Student: Which surface of the target does this binder cover? The target is Corynebacterium phosphopantetheine adenylyltransferase: MRVVCPGSFDPITLGHLDIFTRAAANWEEVVVLVTYNPNKNGLFTAEERVELIEKSIAAIPNGPKNITVDTWDKLLVDYLNENNIQAMVKGLRSSLDYEYELPMAQMNQRLSGAETYFLLTSPEYGYVSSTLCKEVAKYGGDVSGLLPEPVVAAVEEKFRG

The starting design is a 90-residue minibinder: GRNSLVMELRINENLVMTIEENEDSSEERYDVTVSYEVDGEVADEATFEDVSEKVLARFVQAIQLGEYDPGEDDFEELAEDLREIAEENQ

Here is the predicted structure of the unmutated complex.
């Protein structure tokens, strides 16, 4: 069964990488799908996000071989249908995520028929987010231990100017 | 009109999307409100009336897969993003 891990990943965090790795252990194929709005500027372009994700996965010792990375700027259900993908996989970081994610998953099921599988994020990543990491880096904080090593360097470069 | 389904999709501590089904239509039609909340009170909102199920799906995807931070600037960004979606599907 092929599954998708969708998100903006601007940038990918260690919490995301944990979920990708665990999804790859549970499903035959995993697509990490970078979703983006072409009319908006994130910290990284869609192409940069793909490259950072690929570098992060490649850096895992004896890491998964069944992950592909792609981009999409249209309706997710169309991507699922065009690529014969059966479900979405998302991480749950905390019990507070449940309040946000359950109604969202129910709405996605209603609108598209797609199932959502949840994987529990490791507790050490429960408070890690792309937003937190960008904010920490913006004010000169150290994001090591929150982001994959290739991503730390890239984020620091974005705020060095 | 009469509403039969209300669903609330919380995006973050400040941003909430509320979805109501419009019972006056023979088609599946929705009224969607995005609200900027501060301390549990609505400080601003944008409303999209009589949207189709396809447009609703695009709205839900935008909030699910986008990264909207807490704050008024991101509310304005989200409202503009949804407006563009609605206009592209008119």
């Amino acid at each position: 069964m092929r599954v998708v891990c969708p998100g903006s990943f601007d940038p990918i965090t260690l919490g995301h990488l944990d979920i990708f790795t665990r999804a790859a252990a549970n499903w035959e194929e995993v697509v990490v799908l970078v979703t983006y709005n072409p009319n908006k500027n994130g910290l990284f372009t869609a192409e940069e996000r793909v490259e950072l994700i690929e570098k992060s996965i490649a850096a895992i010792p004896n890491g998964p071989k069944n992950i592909t990375v792609d981009t999409w700027d249209k309706l997710l259900v169309d991507y699922l249908n065009e690529n014969n993908i059966q479900a979405m996989v998302k991480g749950l970081r905390s019990s507070l995520d449940y309040e946000y994610e359950l109604p969202m998953a129910q709405m996605n099921q209603r609108l598209s028929g797609a199932e959502t599988y949840f994987l529990l994020t490791s507790p050490e990543y429960g408070y890690v987010s792309s937003t937190l990491c960008k904010e920490v880096a913006k004010y000169g904080g150290d994001v090591s231990g929150l982001l994959p090593e290739p991503v730390v360097a890239a984020v620091e470069e974005k705020f060095r100017g | 009109g009469r509403n039969s389904l209300v669903m609330e999709l919380r995006i973050n501590e400040n941003l909430v999307m509320t979805i109501e089904e419009n019972e006056d239509s023979s088609e599946e039609r929705y009224d969607v409100t995005v609200s900027y909340e501060v301390d549990g009170e609505v400080a601003d909102e944008a409303t999209f009336e009589d949207v189709s199920e396809k447009v609703l799906a695009r709205f839900v995807q935008a909030i699910q897969l986008g990264e909207y931070d807490p704050g008024e600037d991101d509310f304005e960004e989200l409202a503009e993003d949804l407006r563009e979606i609605a206009e592209e599907n008119q």

Tutor: It covers a largely hydrophobic patch formed by target Pro103, Met104, Met107 and Leu111, together with Leu75, Leu76 and neighbouring loops. The binder's first strand and first helix supply most of the packing. All structures and binding outcomes here are computed predictions, not measurements.

Student: Binder Leu9, on the first strand, rests against target Pro103, Met104 and Met107. Would p.Leu9Phe strengthen the grip?

Tutor: No, the predicted grip weakens. Phenylalanine meets the same residues, but binder Gln64 loses its hydrogen bond to target Asn108. The larger ring may disturb the fit nearby. The starting design remains our reference, meaning the best so far.

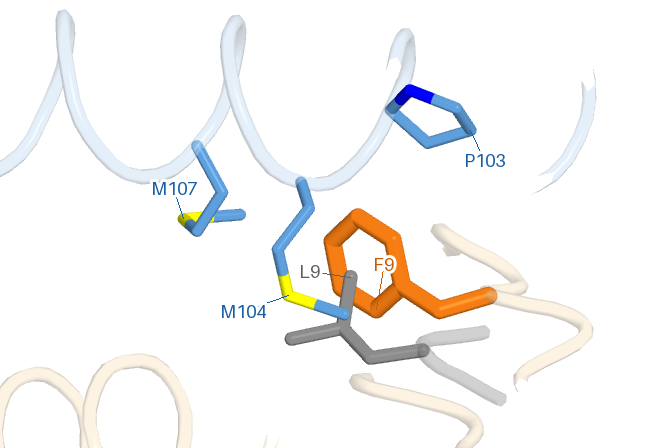
The p.Leu9Phe site, with the old side chain gray, the new one orange, and target Pro103, Met104 and Met107 blue. Each close-up shows one of several predicted models, with close polar atoms joined by dashes; the text goes by what most predictions agree on, which may be fewer bonds.

Student: Binder Met7, on that strand, contacts target Met107, while Ala86, in the binder's second helix, has no steady partner. How does p.Met7Ser with p.Ala86Tyr fare?

Tutor: It fares better in the prediction, and both substitutions enter the reference. Ser7 only grazes target Pro103 and Met107, and Tyr86 makes no lasting contact. A smaller residue at 7 might relieve crowding, but neither substitution can be credited alone.

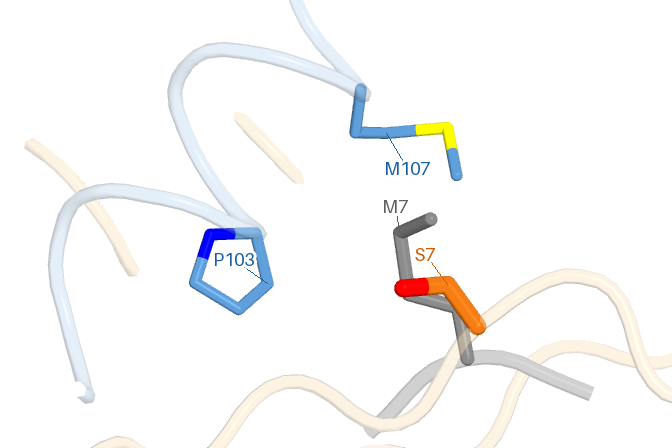
The p.Met7Ser site beside target Pro103 and Met107.

Student: Binder Leu9 now lies against target Pro103 and Met104. What is the expected outcome of p.Leu9Ser?

Tutor: Probably much diminished binding. Serine keeps only Pro103, and binder Leu56 and Val60 lose target Leu111. A small polar group seems a poor cover for this hydrophobic patch.

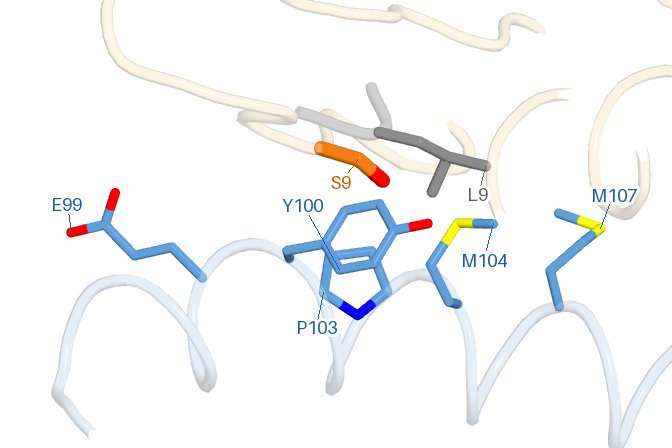
The p.Leu9Ser site with target Tyr100, Pro103, Met104 and Met107.

Student: Binder Glu67, in a loop, hydrogen-bonds to target Ser8 and forms a salt bridge with target Lys134. With p.Glu67Leu, plus p.Leu9Phe on the strand, would the binder hold more firmly?

Tutor: No, it is predicted to hold far less firmly. This candidate has no reliable placement on the target, so its contacts cannot be interpreted. Losing polar partners may compound the cost of the ring.

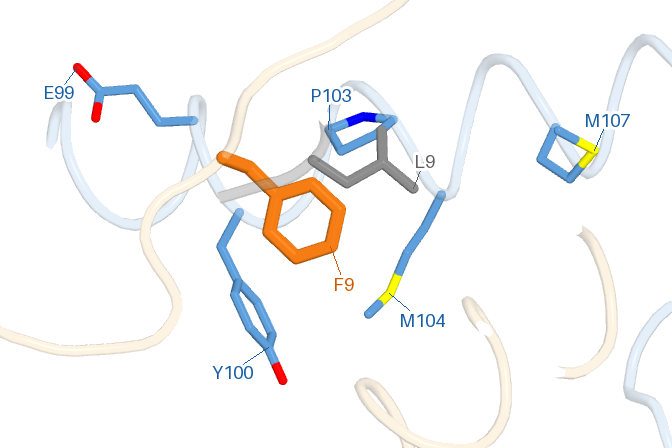
The p.Leu9Phe site with target Tyr100, Pro103, Met104 and Met107.

Student: Binder Ile19, on the second strand, touches target Met107, and binder loop residue Asp69 brushes target Thr131. Would p.Ile19Phe with p.Asp69Leu be worth keeping?

Tutor: No, predicted binding declines sharply. Phe19 still meets Met107, Leu69 has no steady partner, and binder Glu67 loses its bond to target Ser8. Either crowding by the ring or an altered loop could be responsible.

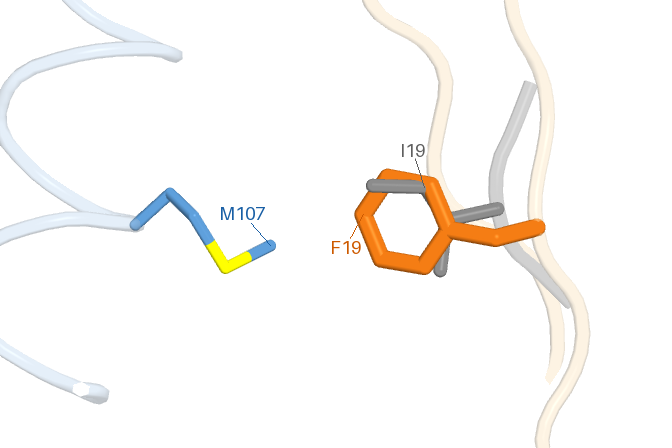
The p.Ile19Phe site beside target Met107.

Student: Binder Ala57, in the first helix, sits against target Leu75. Would p.Ala57Tyr strengthen the grip?

Tutor: No, the modelled grip weakens. Tyrosine additionally reaches target Leu76, Val77, Leu111 and Ser112, and hydrogen-bonds to the Val77 backbone. However, binder Gln61 loses target Lys74 and Leu75, and binder Gln64 loses target Met104. The ring apparently gains contacts at its neighbours' expense.

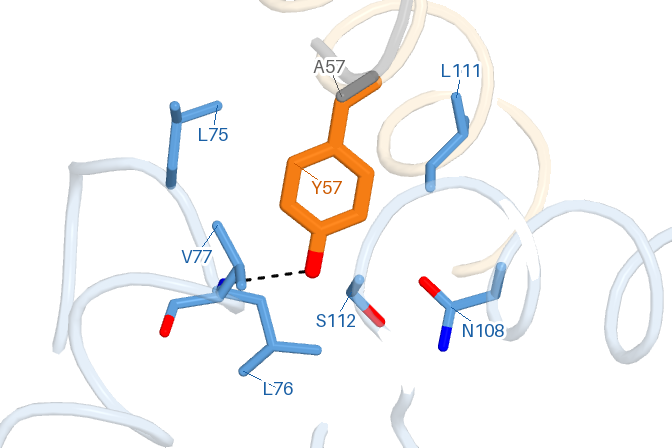
The p.Ala57Tyr site among target Leu75, Leu76, Val77, Leu111 and Ser112.

Student: Binder Leu9 covers target Pro103 and Met104, while Glu84, in the binder's second helix, skims target Asn39. How does p.Leu9His with p.Glu84Asp compare with the reference?

Tutor: It fares far worse in the prediction. His9 keeps both partners, Asp84 has no stable contact, and binder Val60 loses target Leu111. Histidine may be too polar for this patch, though its effect is not isolated.

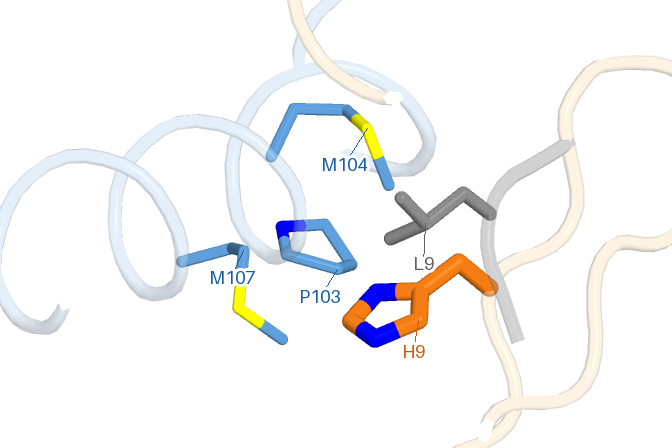
The p.Leu9His site with target Pro103, Met104 and Met107.

Student: What is the expected outcome of p.Leu9Val, which puts a smaller hydrophobic residue over those same two target residues?

Tutor: Probably diminished binding. Valine keeps both and adds target Tyr100, but binder Arg10 loses Tyr100 and binder Glu67 loses target Ser8. The shorter, beta-branched side chain may make the binder settle less favorably.

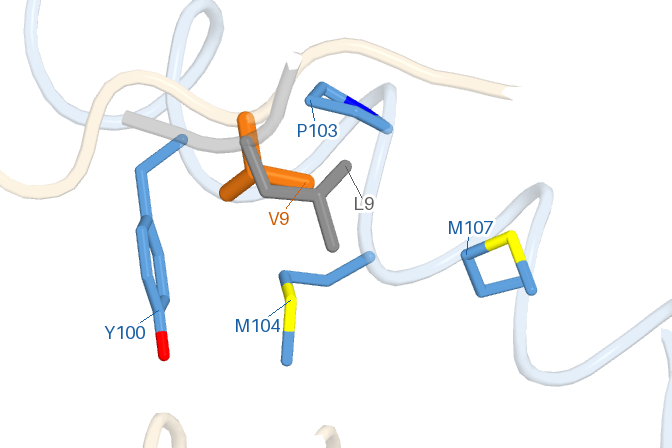
The p.Leu9Val site with target Tyr100, Pro103, Met104 and Met107.

Student: With p.Glu67Phe replacing the loop glutamate that pairs with target Ser8 and Lys134, would the binder hold more firmly?

Tutor: No, less firmly, according to the model. Phe67 lies against target Ser8, Thr35, Tyr36 and Asn37, and its backbone bonds to target Lys40. That packing seemingly fails to repay the loss of the glutamate's polar contacts and of binder Asp81's salt bridge to Lys40.

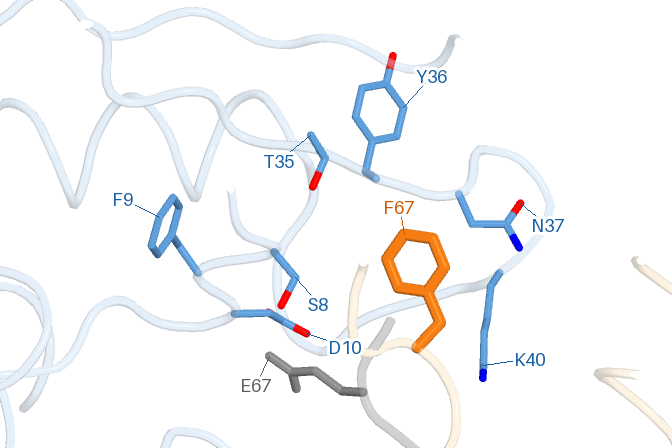
The p.Glu67Phe site with target Ser8, Thr35, Tyr36, Asn37 and Lys40.

Student: In this reference, with binder Ser7 nearby, Leu9 touches just target Pro103 and Met104. Would p.Leu9Phe alone be worth keeping here?

Tutor: No, predicted binding declines again. The ring adds target Met107, but binder Arg10, Leu56 and Gln61 lose their packing against target Tyr100, Leu111 and Leu76, respectively. Extra bulk appears disruptive in both backgrounds.

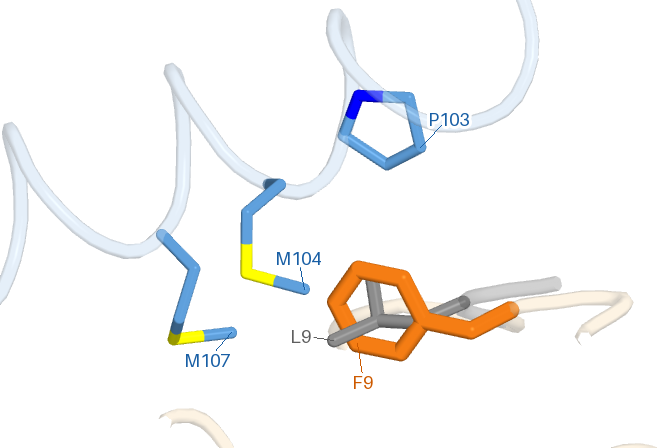
The p.Leu9Phe site beside target Pro103, Met104 and Met107.

Student: Back at binder Ala57, which contacts target Leu75, would p.Ala57Arg strengthen the grip?

Tutor: Yes, it strengthens predicted binding, and this candidate becomes the reference. Arg57 lies along target Leu75 and Leu111, forms a salt bridge with target Asp78 and hydrogen-bonds to the Leu111 backbone. The binder shifts, bringing its Val60 onto Leu75 and its Gln61 into a bond with that residue's backbone. Unlike tyrosine, arginine offers a flexible stalk and a positive tip, which probably suit a hydrophobic patch bordered by an acid.

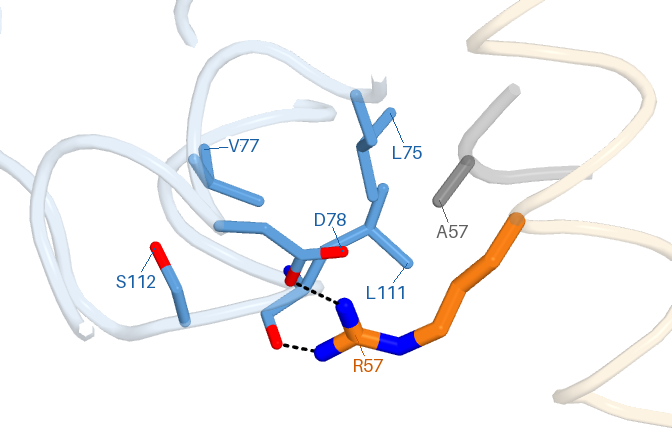
The p.Ala57Arg site with target Leu75, Asp78 and Leu111.

Student: Binder Gln64, in the first helix, touches target Met104 and hydrogen-bonds to target Asn108 and the Leu76 backbone. Binder Leu9 still covers target Pro103 and Met104. How does p.Leu9Ile with p.Gln64Ile fare?

Tutor: Far worse in the prediction, which finds no trustworthy binding arrangement. Isoleucine's side chain cannot make glutamine's hydrogen bonds, a plausible cause, but the altered branching at 9 could also matter.

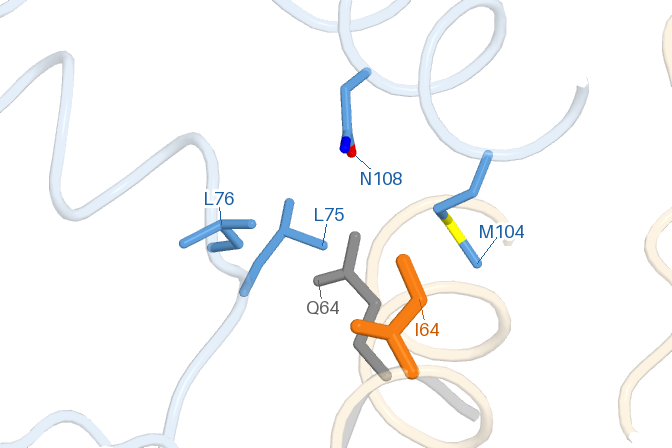
The p.Gln64Ile site, with the candidate laid onto the reference's pose, near target Leu75, Leu76, Met104 and Asn108.

Student: Binder Asn89, in the second helix, has no steady contact with the target. What is the expected outcome of p.Asn89Glu?

Tutor: Probably greatly diminished binding. Glu89 has no steady partner either, so the contacts do not explain this result.

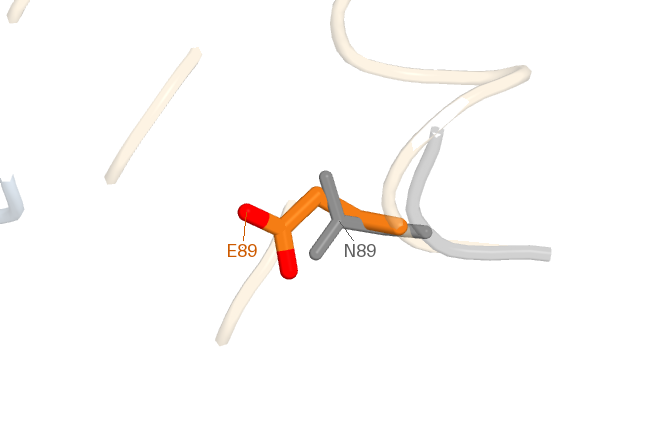
The p.Asn89Glu site, with the old binder laid onto the new pose and no target residue close enough to draw.

Student: Binder Glu8, on the first strand, grazes target Pro103, and binder loop residue Tyr68 grazes target Lys40. With p.Glu8Leu and p.Tyr68Leu, would it hold more firmly?

Tutor: No, far less firmly in the model. Leu8 still hardly reaches Pro103, and Leu68 has no steady partner. The binder shifts, its Arg57 losing target Asp78 and its Val60 losing target Leu75 and Leu111. One or both original residues may help position the interface indirectly.

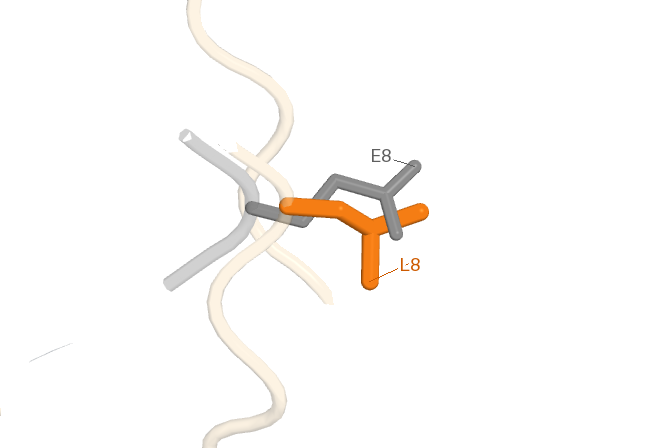
The p.Glu8Leu site, with no target residue close enough to draw.

Student: Binder Gln61, in the first helix, contacts target Lys74 and Leu75 and bonds to the latter's backbone. Binder Glu67 now sits near the like charge of target Asp10. Would p.Gln61Asp with p.Glu67Gln be worth keeping?

Tutor: No, computed binding declines steeply. Asp61 bonds to the target's Leu76 backbone instead, Gln67 meets target Ser8 and Lys40, and binder Arg57 loses target Leu75 and Asp78. A shorter, charged residue at 61 may outweigh any relief of repulsion at 67, though the effects are not separated.

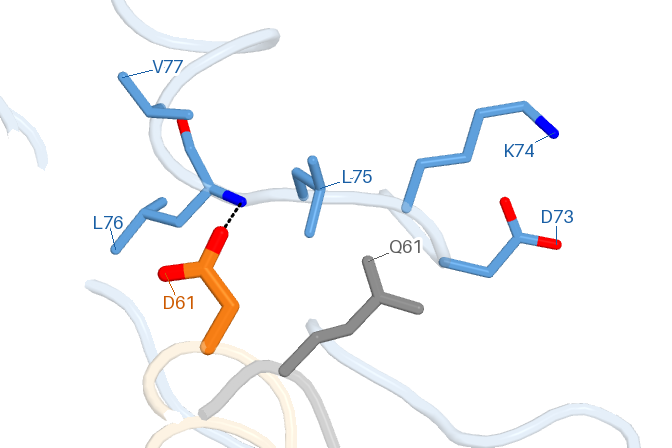
The p.Gln61Asp site with target Lys74, Leu75 and Leu76.

Student: Binder Leu65, in the first helix, nestles against target Tyr36, Asn37, Asp73 and Lys74, while binder Arg57 engages target Leu75, Asp78 and Leu111. Would p.Arg57Ala with p.Leu65Val strengthen the grip?

Tutor: No, the predicted grip weakens. Ala57 only brushes Leu75 and Leu111, and Val65 contacts just target Thr35. Undoing the favorable arginine could explain the decline, so valine's own effect is uncertain.

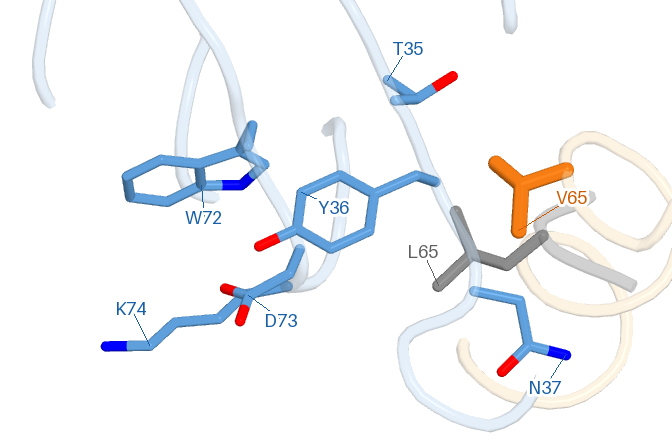
The p.Leu65Val site with target Thr35, Tyr36, Asn37, Asp73 and Lys74.

Student: Binder Arg10, on the first strand, leans on target Tyr100. How does p.Arg10Ala fare alongside p.Leu65Asp, which replaces that same leucine against the target's loops?

Tutor: It is predicted to fare far worse. Ala10 retains Tyr100, while Asp65 trades leucine's packing for a hydrogen bond to target Thr35, and binder Arg57 loses target Asp78. An acid near target Asp73 may be unfavorable, but either substitution could contribute.

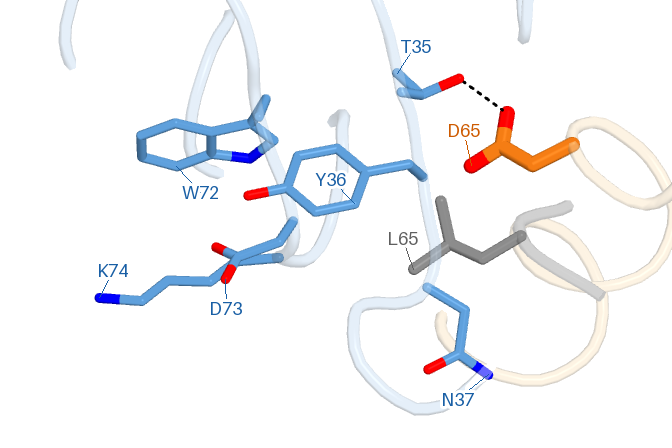
The p.Leu65Asp site with target Thr35, Tyr36, Asn37, Asp73 and Lys74.

Student: Which design is best overall?

Tutor: The one carrying p.Met7Ser, p.Ala57Arg and p.Ala86Tyr. Its predicted binding is far better than the starting design's, and its interface is modelled with confidence. Its sequence is: GRNSLVSELRINENLVMTIEENEDSSEERYDVTVSYEVDGEVADEATFEDVSEKVLRRFVQAIQLGEYDPGEDDFEELAEDLREIYEENQ

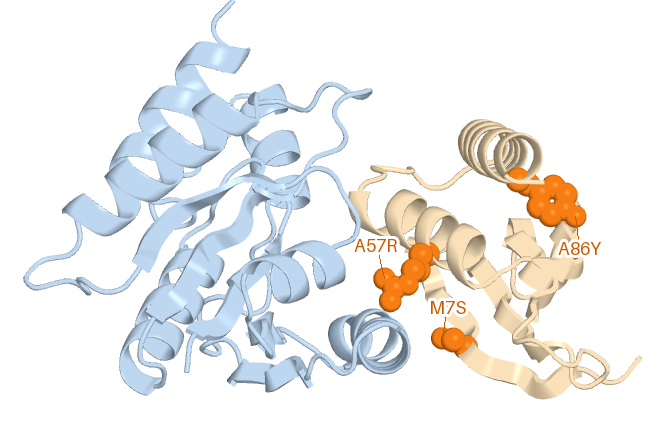
The final complex, with the target pale blue, the binder pale orange, and the side chains from p.Met7Ser, p.Ala57Arg and p.Ala86Tyr as orange spheres.

Student: What does this target want from a binder?

Tutor: The predictions favor medium-sized aliphatic side chains over the target's hydrophobic patch: binder Leu9 on Pro103 and Met104, binder Ile63 on Met104, and binder Val60 on Leu75, Met107 and Leu111. At position 9, leucine outperforms larger phenylalanine, shorter valine and polar serine.

Around that patch, they favor polar side chains long enough to both pack and bond. The clearest case is binder Arg57 reaching target Asp78. Binder Gln61 and Gln64 bond to the target backbone, Gln64 also bonds to target Asn108, and binder Leu65 packs against the target's loops, although the evidence for keeping these comes from paired substitutions. At the rim, binder Glu21 and Glu77 pair with target Arg110 and Lys40. Binder Ser7 and Tyr86 are supported only together.

The predictions disfavor phenylalanine at binder positions 9 and 67, tyrosine at 57 and, for no evident reason, glutamate at 89. More generally, they argue against giving one side chain extra contacts at the cost of the packing and hydrogen bonds its neighbours already make.